Client: What is the target, and where is the site?

Consultant: It is a Pseudomonadota protein with an intradiol ring-cleavage dioxygenase domain. The site combines an alanine- and valine-rich helix near its N-terminus with several loops. Every structure and binding effect we discuss is computed, not measured.

Client: The target sequence is: MAGLAVTVAAAALPLSARAGSSLPGHASPAVAAERGRGLAKPAACTPGTLAQTEGPYYTPSTPRRANLREPDSRGEPLILRGLVLTPDCRPLSGAVIDLWHCDERGRYDNEGFRYRGHQVADGAGAFRFETIRPGRYAGRTPHFHVKVQGGTTARLTTQLYFPDLPRNNAGDAIYRDELLLHLRREDDTWQARRRLESPLHETAVAAHRAPHHDGEDGR

The starting two-helix, 63-residue minibinder is: KKTQDQKDYDYFLKLLAAFKAILKEAIKNEKKKGSGGPWPEIKKQAKEKIKILEKNIKELESR

Here is the predicted structure of the unmutated complex.
Amino acid sequence: MAGLAVTVAAAALPLSARAGSSLPGHASPAVAAERGRGLAKPAACTPGTLAQTEGPYYTPSTPRRANLREPDSRGEPLILRGLVLTPDCRPLSGAVIDLWHCDERGRYDNEGFRYRGHQVADGAGAFRFETIRPGRYAGRTPHFHVKVQGGTTARLTTQLYFPDLPRNNAGDAIYRDELLLHLRREDDTWQARRRLESPLHETAVAAHRAPHHDGEDGR
Amino acid sequence: KKTQDQKDYDYFLKLLAAFKAILKEAIKNEKKKGSGGPWPEIKKQAKEKIKILEKNIKELESR
């Protein structure tokens, strides 16, 4: 209990605040500074999407579909696009992106698959969903949940946030600036864009850590 | 069957306990290993998250 809960909470702290903690996977500040200095790259490639908790509302075995809206859907229309990349910014073709979120009133469908679904990234690593802006619910700023899995990569589980809601974002204990969507309004529809870098070592590590996809059969 | 409000409440209680544990460990490590490392910033961040969670939990209790 305490170990898992501490790991979940630590993902909500800035990386610098986690660097010297007793949490798994963190390098010491001195080692991180040395590696950072030797590994500095131009800003065009910034691999390593921060992981976050799944939360209590994931339902496995989601349908493969791009359009998550139904005829009775309410809320503001949004198209989510992005790229799934390796840590060195190469396309991760065939990656499965599994998306879930609450409705416009902040309610999850825990009986079916409303606002739940997955897509498979194309040859450029690109994916696309048609959905809505999710609502707020108690203590949580509006957000998307995603899981990302390539064939040989570790699974990324994280959350994505909206940049135009600073007051809501400040009231959410697990909100992170590093997980913001790029957001624009175009022709009465929100356009959200995000790069998702899988936190993987190459084939040997990915083979070790081939993640379990709850609800994504045959992937 | 738990309501969504009850699931949120339970989840925030778990997060609160986790941040309190992080705070306790950071206090211990700062005393033992000194303030030159990451421990002061970890304490600051954990305290901020605890305040947010306590407010959110109180709001849920008032529903």
């Amino acid at each position: 209990m305490a170990g898992l809960a501490v790991t979940v909470a630590a993902a909500a702290l800035p990386l610098s605040a986690r660097a010297g903690s007793s949490l798994p996977g963190h390098a010491s500040p001195a080692v991180a500074a040395e590696r950072g200095r030797g590994l500095a790259k131009p800003a065009a490639c910034t691999p390593g999407t921060l992981a976050q908790t799944e939360g209590p509302y994931y339902t496995p075995s989601t349908p493969r579909r791009a359009n998550l809206r139904e005829p009775d859907s309410r809320g503001e229309p949004l198209i989510l696009r992005g790229l799934v990349l390796t840590p060195d910014c190469r396309p991760l073709s065939g990656a499965v992106i599994d998306l879930w979120h609450c409705d416009e009133r902040g309610r999850y469908d825990n009986e079916g698959f409303r606002y739940r679904g997955h897509q498979v990234a194309d040859g450029a690593g690109a994916f696309r969903f048609e959905t809505i802006r999710p609502g707020r619910y108690a203590g949580r700023t509006p957000h998307f949940h995603v899981k990302v899995q390539g064939g040989t990569t570790a699974r990324l589980t994280t959350q994505l946030y909206f940049p135009d809601l600073p007051r809501n974002n400040a009231g959410d204990a697990i909100y992170r600036d590093e997980l913001l969507l790029h957001l624009r309004r175009e022709d009465d529809t929100w356009q959200a864009r995000r790069r998702l870098e899988s936190p993987l070592h190459e084939t040997a590590v990915a083979a070790h850590r081939a993640p379990h996809h709850d609800g994504e059969d045959g992937r | 069957k738990k309501t969504q409000d009850q699931k949120d409440y339970d989840y925030f209680l778990k997060l609160l306990a986790a941040f309190k544990a992080i705070l306790k460990e950071a206090i211990k490590n700062e005393k033992k290993k000194g303030s030159g490392g990451p421990w002061p910033e970890i304490k600051k961040q954990a305290k901020e998250k605890i305040k947010i969670l306590e407010k959110n939990i109180k709001e849920l209790e008032s529903r």

Each variant is compared with the parent, the best design so far. What does Phe12Pro do?

Consultant: It is predicted to diminish binding sharply, with no reliable placement of the binder. Phe12 rests against target Ala138, Gly139 and Arg140. Proline removes that ring and probably disrupts the first helix.

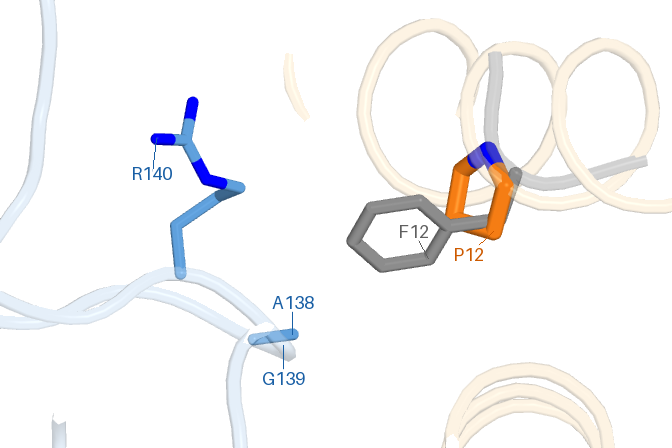
Phe12Pro overlaid on the parent's pose near target Ala138, Gly139 and Arg140, with the old side chain gray, the new one orange and target residues blue. Each close-up shows one of several predicted models, with close polar atoms joined by dashes; the description keeps to bonds found in a majority of the models.

Client: And Tyr11Phe?

Consultant: It is predicted to be neutral, so the parent stays. The hydrogen bond to target Thr53 goes, but the ring lies against Thr53 and Ile174, suggesting the hydroxyl is dispensable.

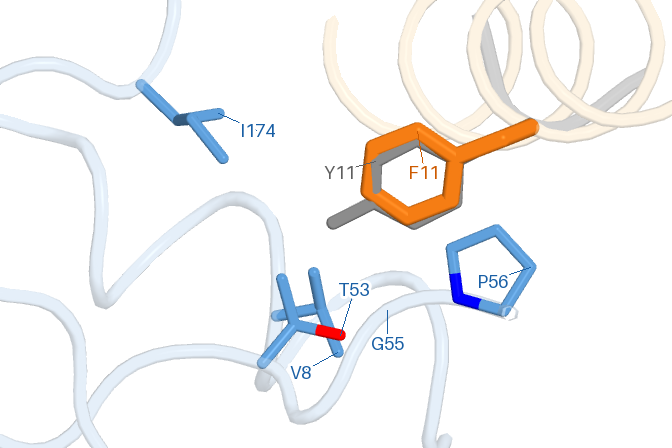
Tyr11Phe beside target Thr53, Gly55, Pro56 and Ile174.

Client: What about Ile22Tyr, Pro38His and Arg63Trp together?

Consultant: They are predicted to be deleterious and are dropped. Ile22 fits against Val6, Ala9 and Ala10 on the target helix, whereas tyrosine reaches to Leu13, Ala17 and His212. Losing that compact fit may cost something, though the other two edits, at the interface's fringe, could contribute.

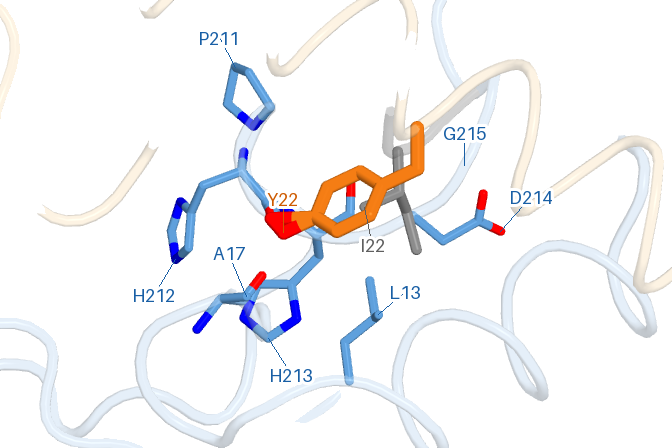
Ile22Tyr with target Leu13, Ala17 and His212.

Client: How does Asp8Gln fare?

Consultant: It is predicted to boost binding and becomes the parent. Like aspartate, glutamine hydrogen-bonds to target Tyr57 and leans on Tyr137, while binder Gln4 adds contacts with target Tyr108 and Tyr137. A longer, uncharged side chain may settle more easily between these aromatic rings.

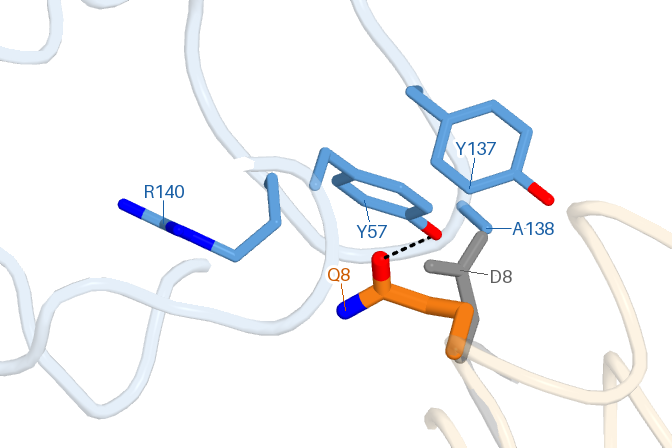
Asp8Gln among target Tyr57, Tyr137, Ala138 and Arg140.

Client: What happens with Gln8Phe, Phe12His and Ala21Val?

Consultant: The set is predicted to be strongly deleterious, yielding no trustworthy pose, and is discarded. Phenylalanine cannot make Gln8's hydrogen bond to target Tyr57, and histidine puts a more polar ring by Ala138. Ala21 only grazes target Val6, but no single culprit is established.

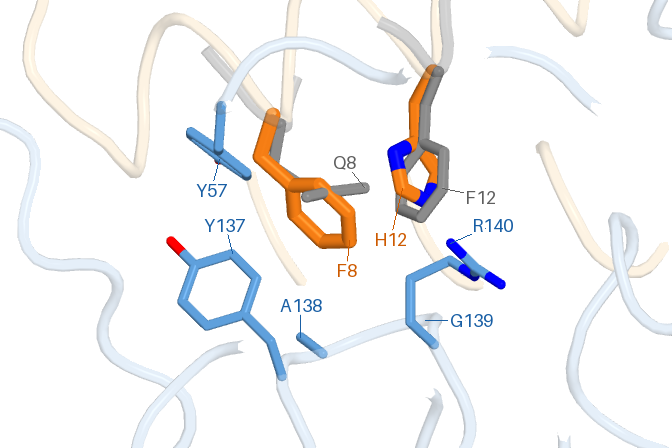
Gln8Phe and Phe12His near target Tyr57, Tyr137, Ala138 and Arg140.

Client: And Tyr11Met, Phe19Leu and Leu60Glu?

Consultant: These are predicted to diminish binding greatly, so the parent stands. Met11 merely brushes the target's Gly55 and Pro56, Glu60 loosens from Ala138, and Leu19 still meets Ala9 and Leu13. Binder Gln8 also loses its bond to target Tyr57, so several weakened contacts may add up.

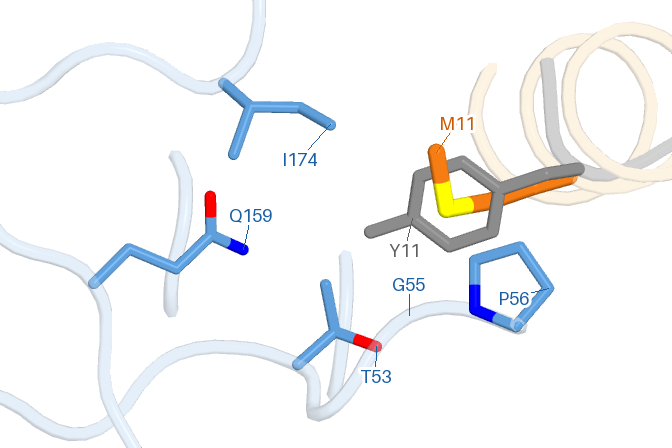
Tyr11Met beside target Thr53, Gly55, Pro56 and Ile174.

Client: What does Asn29Gln do?

Consultant: It is predicted to be neutral and is not kept. Neither amide makes lasting contact with the target from this spot on the first helix.

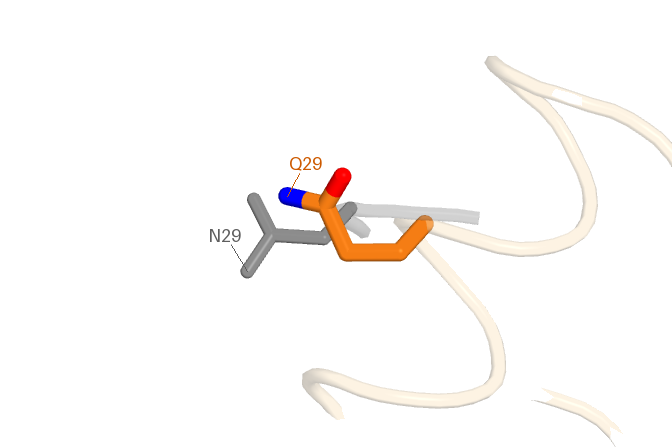
Asn29Gln, with no target residue near enough to draw.

Client: How about Asp5Glu, Lys7Tyr, Gln8Ala and Tyr11Trp?

Consultant: The combination is predicted to diminish binding and is set aside. Hydrogen bonds disappear from binder positions 5, 8 and 11, to target Tyr137, Tyr57 and Thr53 respectively, and Trp11 turns to target Val8. Tyr7 adds contact with target Pro56, apparently too little to compensate.

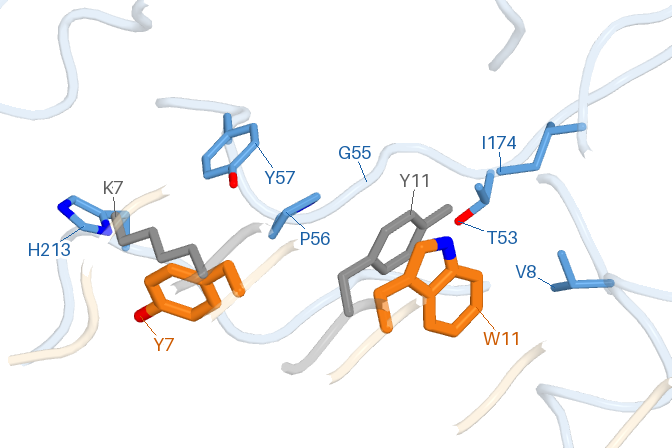
Tyr11Trp and Lys7Tyr with target Val8, Thr53, Pro56 and Tyr57.

Client: And Ala18Val?

Consultant: The edit is predicted to be neutral, and alanine stays. Valine touches Ala9 as well as Ala5 on the target helix, so there seems to be room for a slightly larger nonpolar group, but no reward.

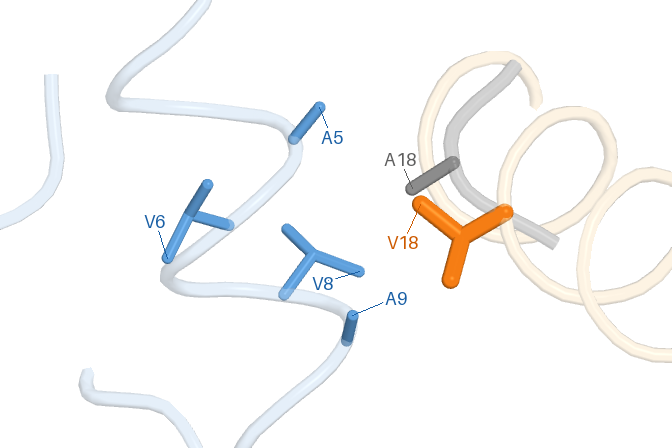
Ala18Val facing target Ala5, Val6, Val8 and Ala9.

Client: What about Phe19His, Gln45Tyr and Ile52Ala?

Consultant: Together they are predicted to be severely deleterious, with no dependable docking, and are abandoned. In the parent, Phe19 covers target Ala9 and Leu13, Gln45 meets Pro14, and Ile52 lies on Asp172 and Ala173. Making one hydrophobic contact polar while shrinking another may weaken both helices' grip.

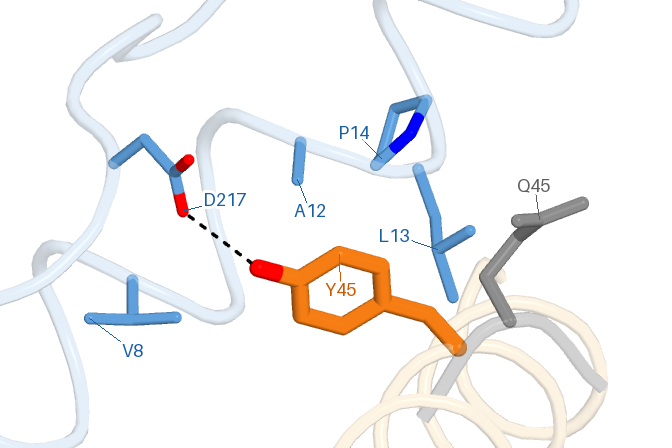
Gln45Tyr near target Ala12, Leu13 and Pro14.

Client: What comes of Lys7Ile, Asp10Glu and Lys14Met?

Consultant: They are predicted to be beneficial, and all three enter the parent. Lys7 touches only target Tyr57, while isoleucine adds Pro56 and His213. Positions 10 and 14, previously free, now reach target Pro211, Met14 only lightly. Nonpolar replacements for lysine plausibly suit these ring-shaped side chains, but the credit cannot be divided.

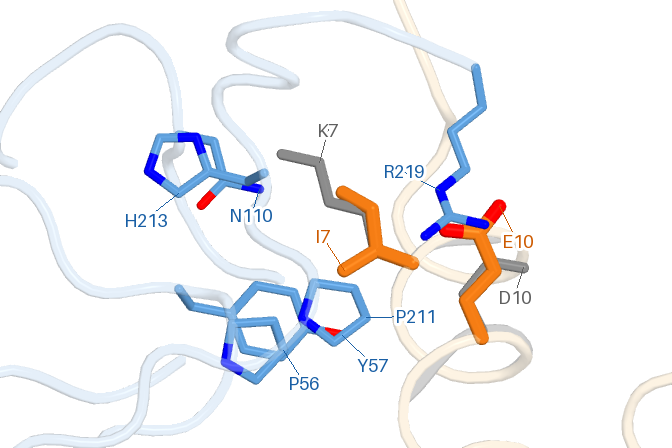
Lys7Ile and Asp10Glu with target Pro56, Tyr57, Pro211 and His213.

Client: And Glu10Leu, Tyr11Met, Phe19Leu and Glu41Leu?

Consultant: This variant is predicted to be deleterious and goes no further. Leu10 leaves target Pro211, and Met11 keeps only Pro56 from tyrosine's broad patch, which includes Thr53 and Ile174. Leu19 retains its partners and Leu41 stays peripheral. Tyr11Met and Phe19Leu have now featured in two setbacks, always together, so either could be at fault.

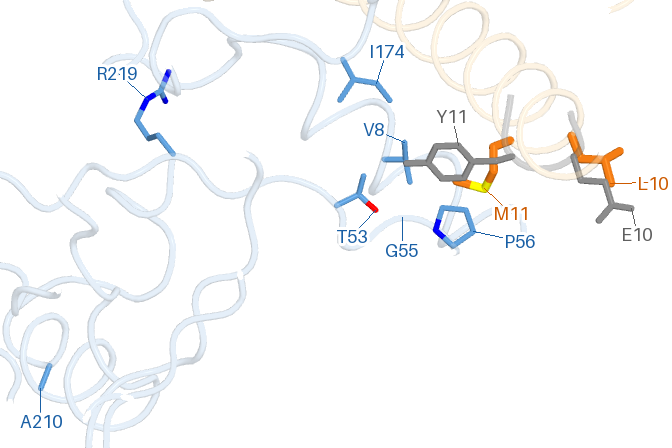
Tyr11Met and Glu10Leu near target Thr53, Pro56, Ile174 and Ala210.

Client: How do Tyr11Phe, Gln45Glu and Arg63Lys fare?

Consultant: They are predicted to be neutral, leaving the parent unchanged. Phe11 only skims target Thr53, Glu45 keeps glutamine's contact with Pro14, and Lys63 gives up a marginal touch. Small gains along the target helix may offset the looser ring.

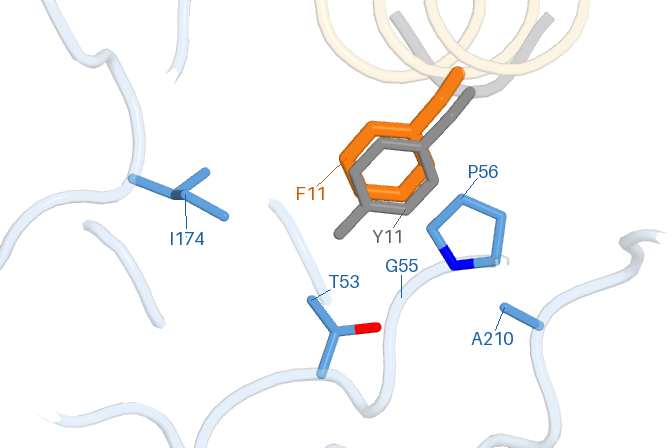
Tyr11Phe with target Thr53, Pro56, Ile174 and Ala210.

Client: What about Gln6Glu, Tyr11Phe, Phe12Leu and Gln45Glu?

Consultant: These are predicted to boost binding, giving a new parent. Phe11 settles on target Ile174, Glu45 stays on Pro14, and Glu6 makes no steady contact. Leu12 touches only target Ala138, whose backbone now hydrogen-bonds to binder Gln8. The smaller leucine may make room for that bond. Tyr11Phe and Gln45Glu appeared in a neutral variant, which points toward Phe12Leu or Gln6Glu without isolating either.

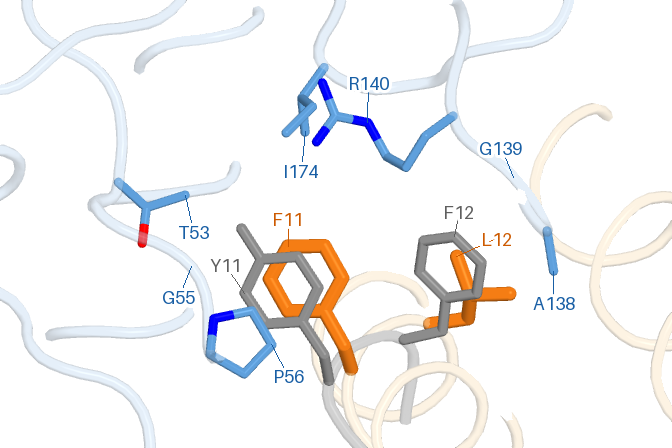
Tyr11Phe and Phe12Leu beside target Ala138, Gly139, Arg140 and Ile174.

Client: And Ile42Lys?

Consultant: It is predicted to be neutral and is not adopted. The second helix loses isoleucine's contacts with target Ala17 and Leu23, and the binder shifts, moving its Phe11 from target Ile174 to Gly55 and Pro56. Those isoleucine contacts therefore look expendable.

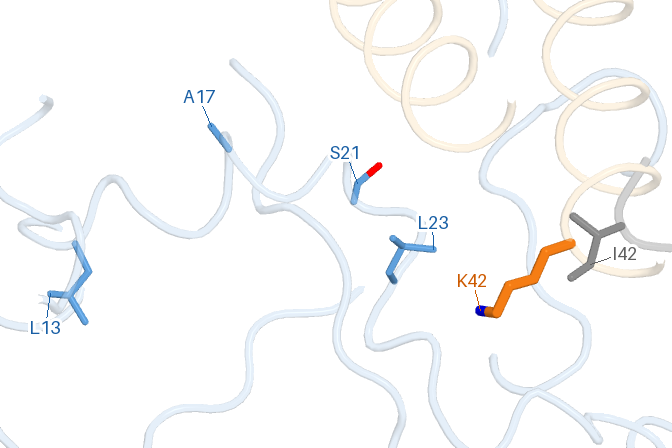
Ile42Lys near target Leu13, Ala17, Ser21 and Leu23.

Client: What do Met14Glu, Ala18Arg, Glu45Ile and Leu53Ile do?

Consultant: They are predicted to diminish binding, so the parent remains. Glu14 and Arg18 bring charge against the target's nonpolar helix, although Glu14 bonds to the Ala2 backbone. Ile45 adds target Leu13 and Ile53 keeps Ala173. The binder moves, and its Gln4 and Ile22 lose their holds on target Tyr57's backbone and Val6. The charges may drive that shift.

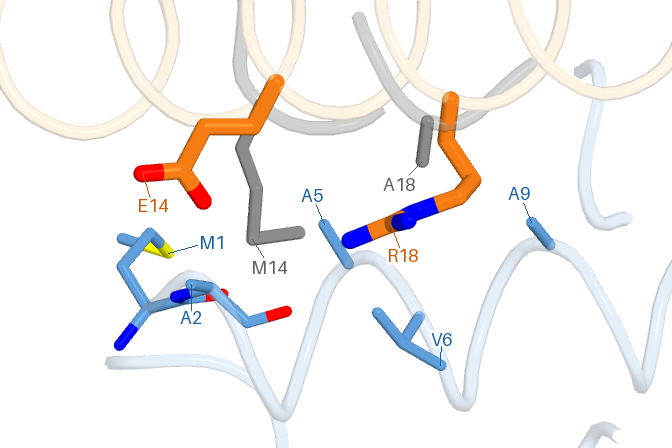
Ala18Arg and Met14Glu with target Ala2, Ala5, Val6 and Ala9.

Client: And Glu41Thr?

Consultant: That is predicted to be neutral, and glutamate stays. Both residues rest on target Ala17, so charge seems unimportant here.

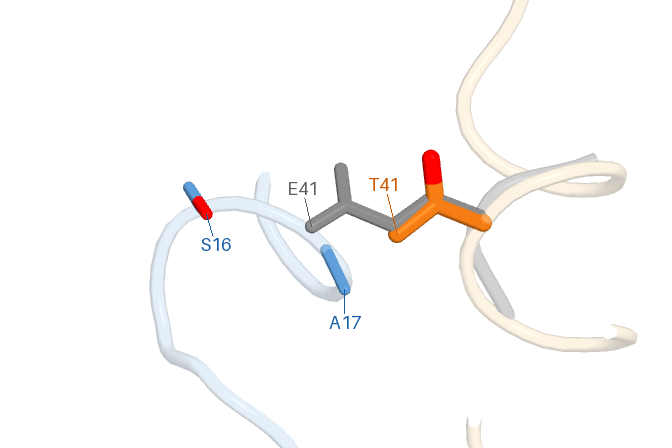
Glu41Thr beside target Ser16 and Ala17.

Client: Which design is best overall?

Consultant: The one carrying Gln6Glu, Lys7Ile, Asp8Gln, Asp10Glu, Tyr11Phe, Phe12Leu, Lys14Met and Gln45Glu. It is predicted to bind far better than the start, with a confidently modelled interface. Its sequence is: KKTQDEIQYEFLLMLLAAFKAILKEAIKNEKKKGSGGPWPEIKKEAKEKIKILEKNIKELESR

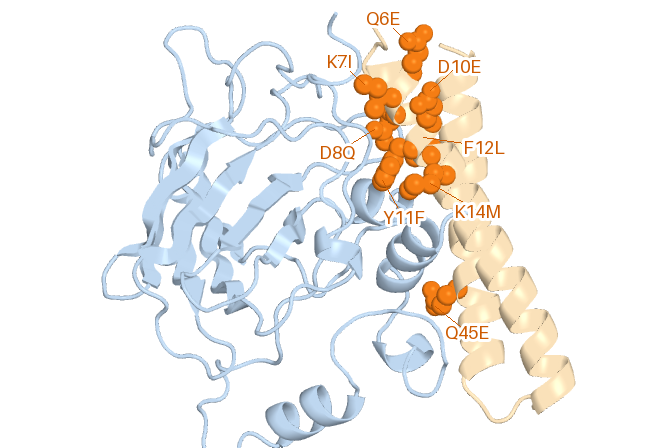
The final complex, target pale blue and binder pale orange, with side chains that differ from the start as orange spheres.

Client: What does this target want from a binder?

Consultant: The predictions favor polar anchors early in the first helix: Gln8 bonding to target Tyr57 and Ala138, Gln4 to the backbone of Tyr57, Gly106 and Tyr108, and Lys1 pairing with Glu111. Of these, only position 8 is varied.

They also favor a nonpolar face along that helix: Ile7 on target Pro56 and Tyr57, phenylalanine or tyrosine at 11 near Ile174, Leu15 on that same residue, and Leu12 on Ala138. Binder Met14, a small residue at 18, Phe19 and Ile22 line the target's N-terminal helix. From the second helix, Lys49 and Asn56 bond to the backbone of target Ala173 and Gly171, supported by binder Ile52, Leu53 and Leu60. Binder positions 29, 41 and 42 tolerate the substitutions tried.

The predictions argue most directly against proline at 12. More tentatively, because these edits come in groups, they disfavor losing the amide at 8, methionine or tryptophan at 11, histidine at 12 or 19, tyrosine at 22, and charges at 14 and 18 against the target's hydrophobic helix.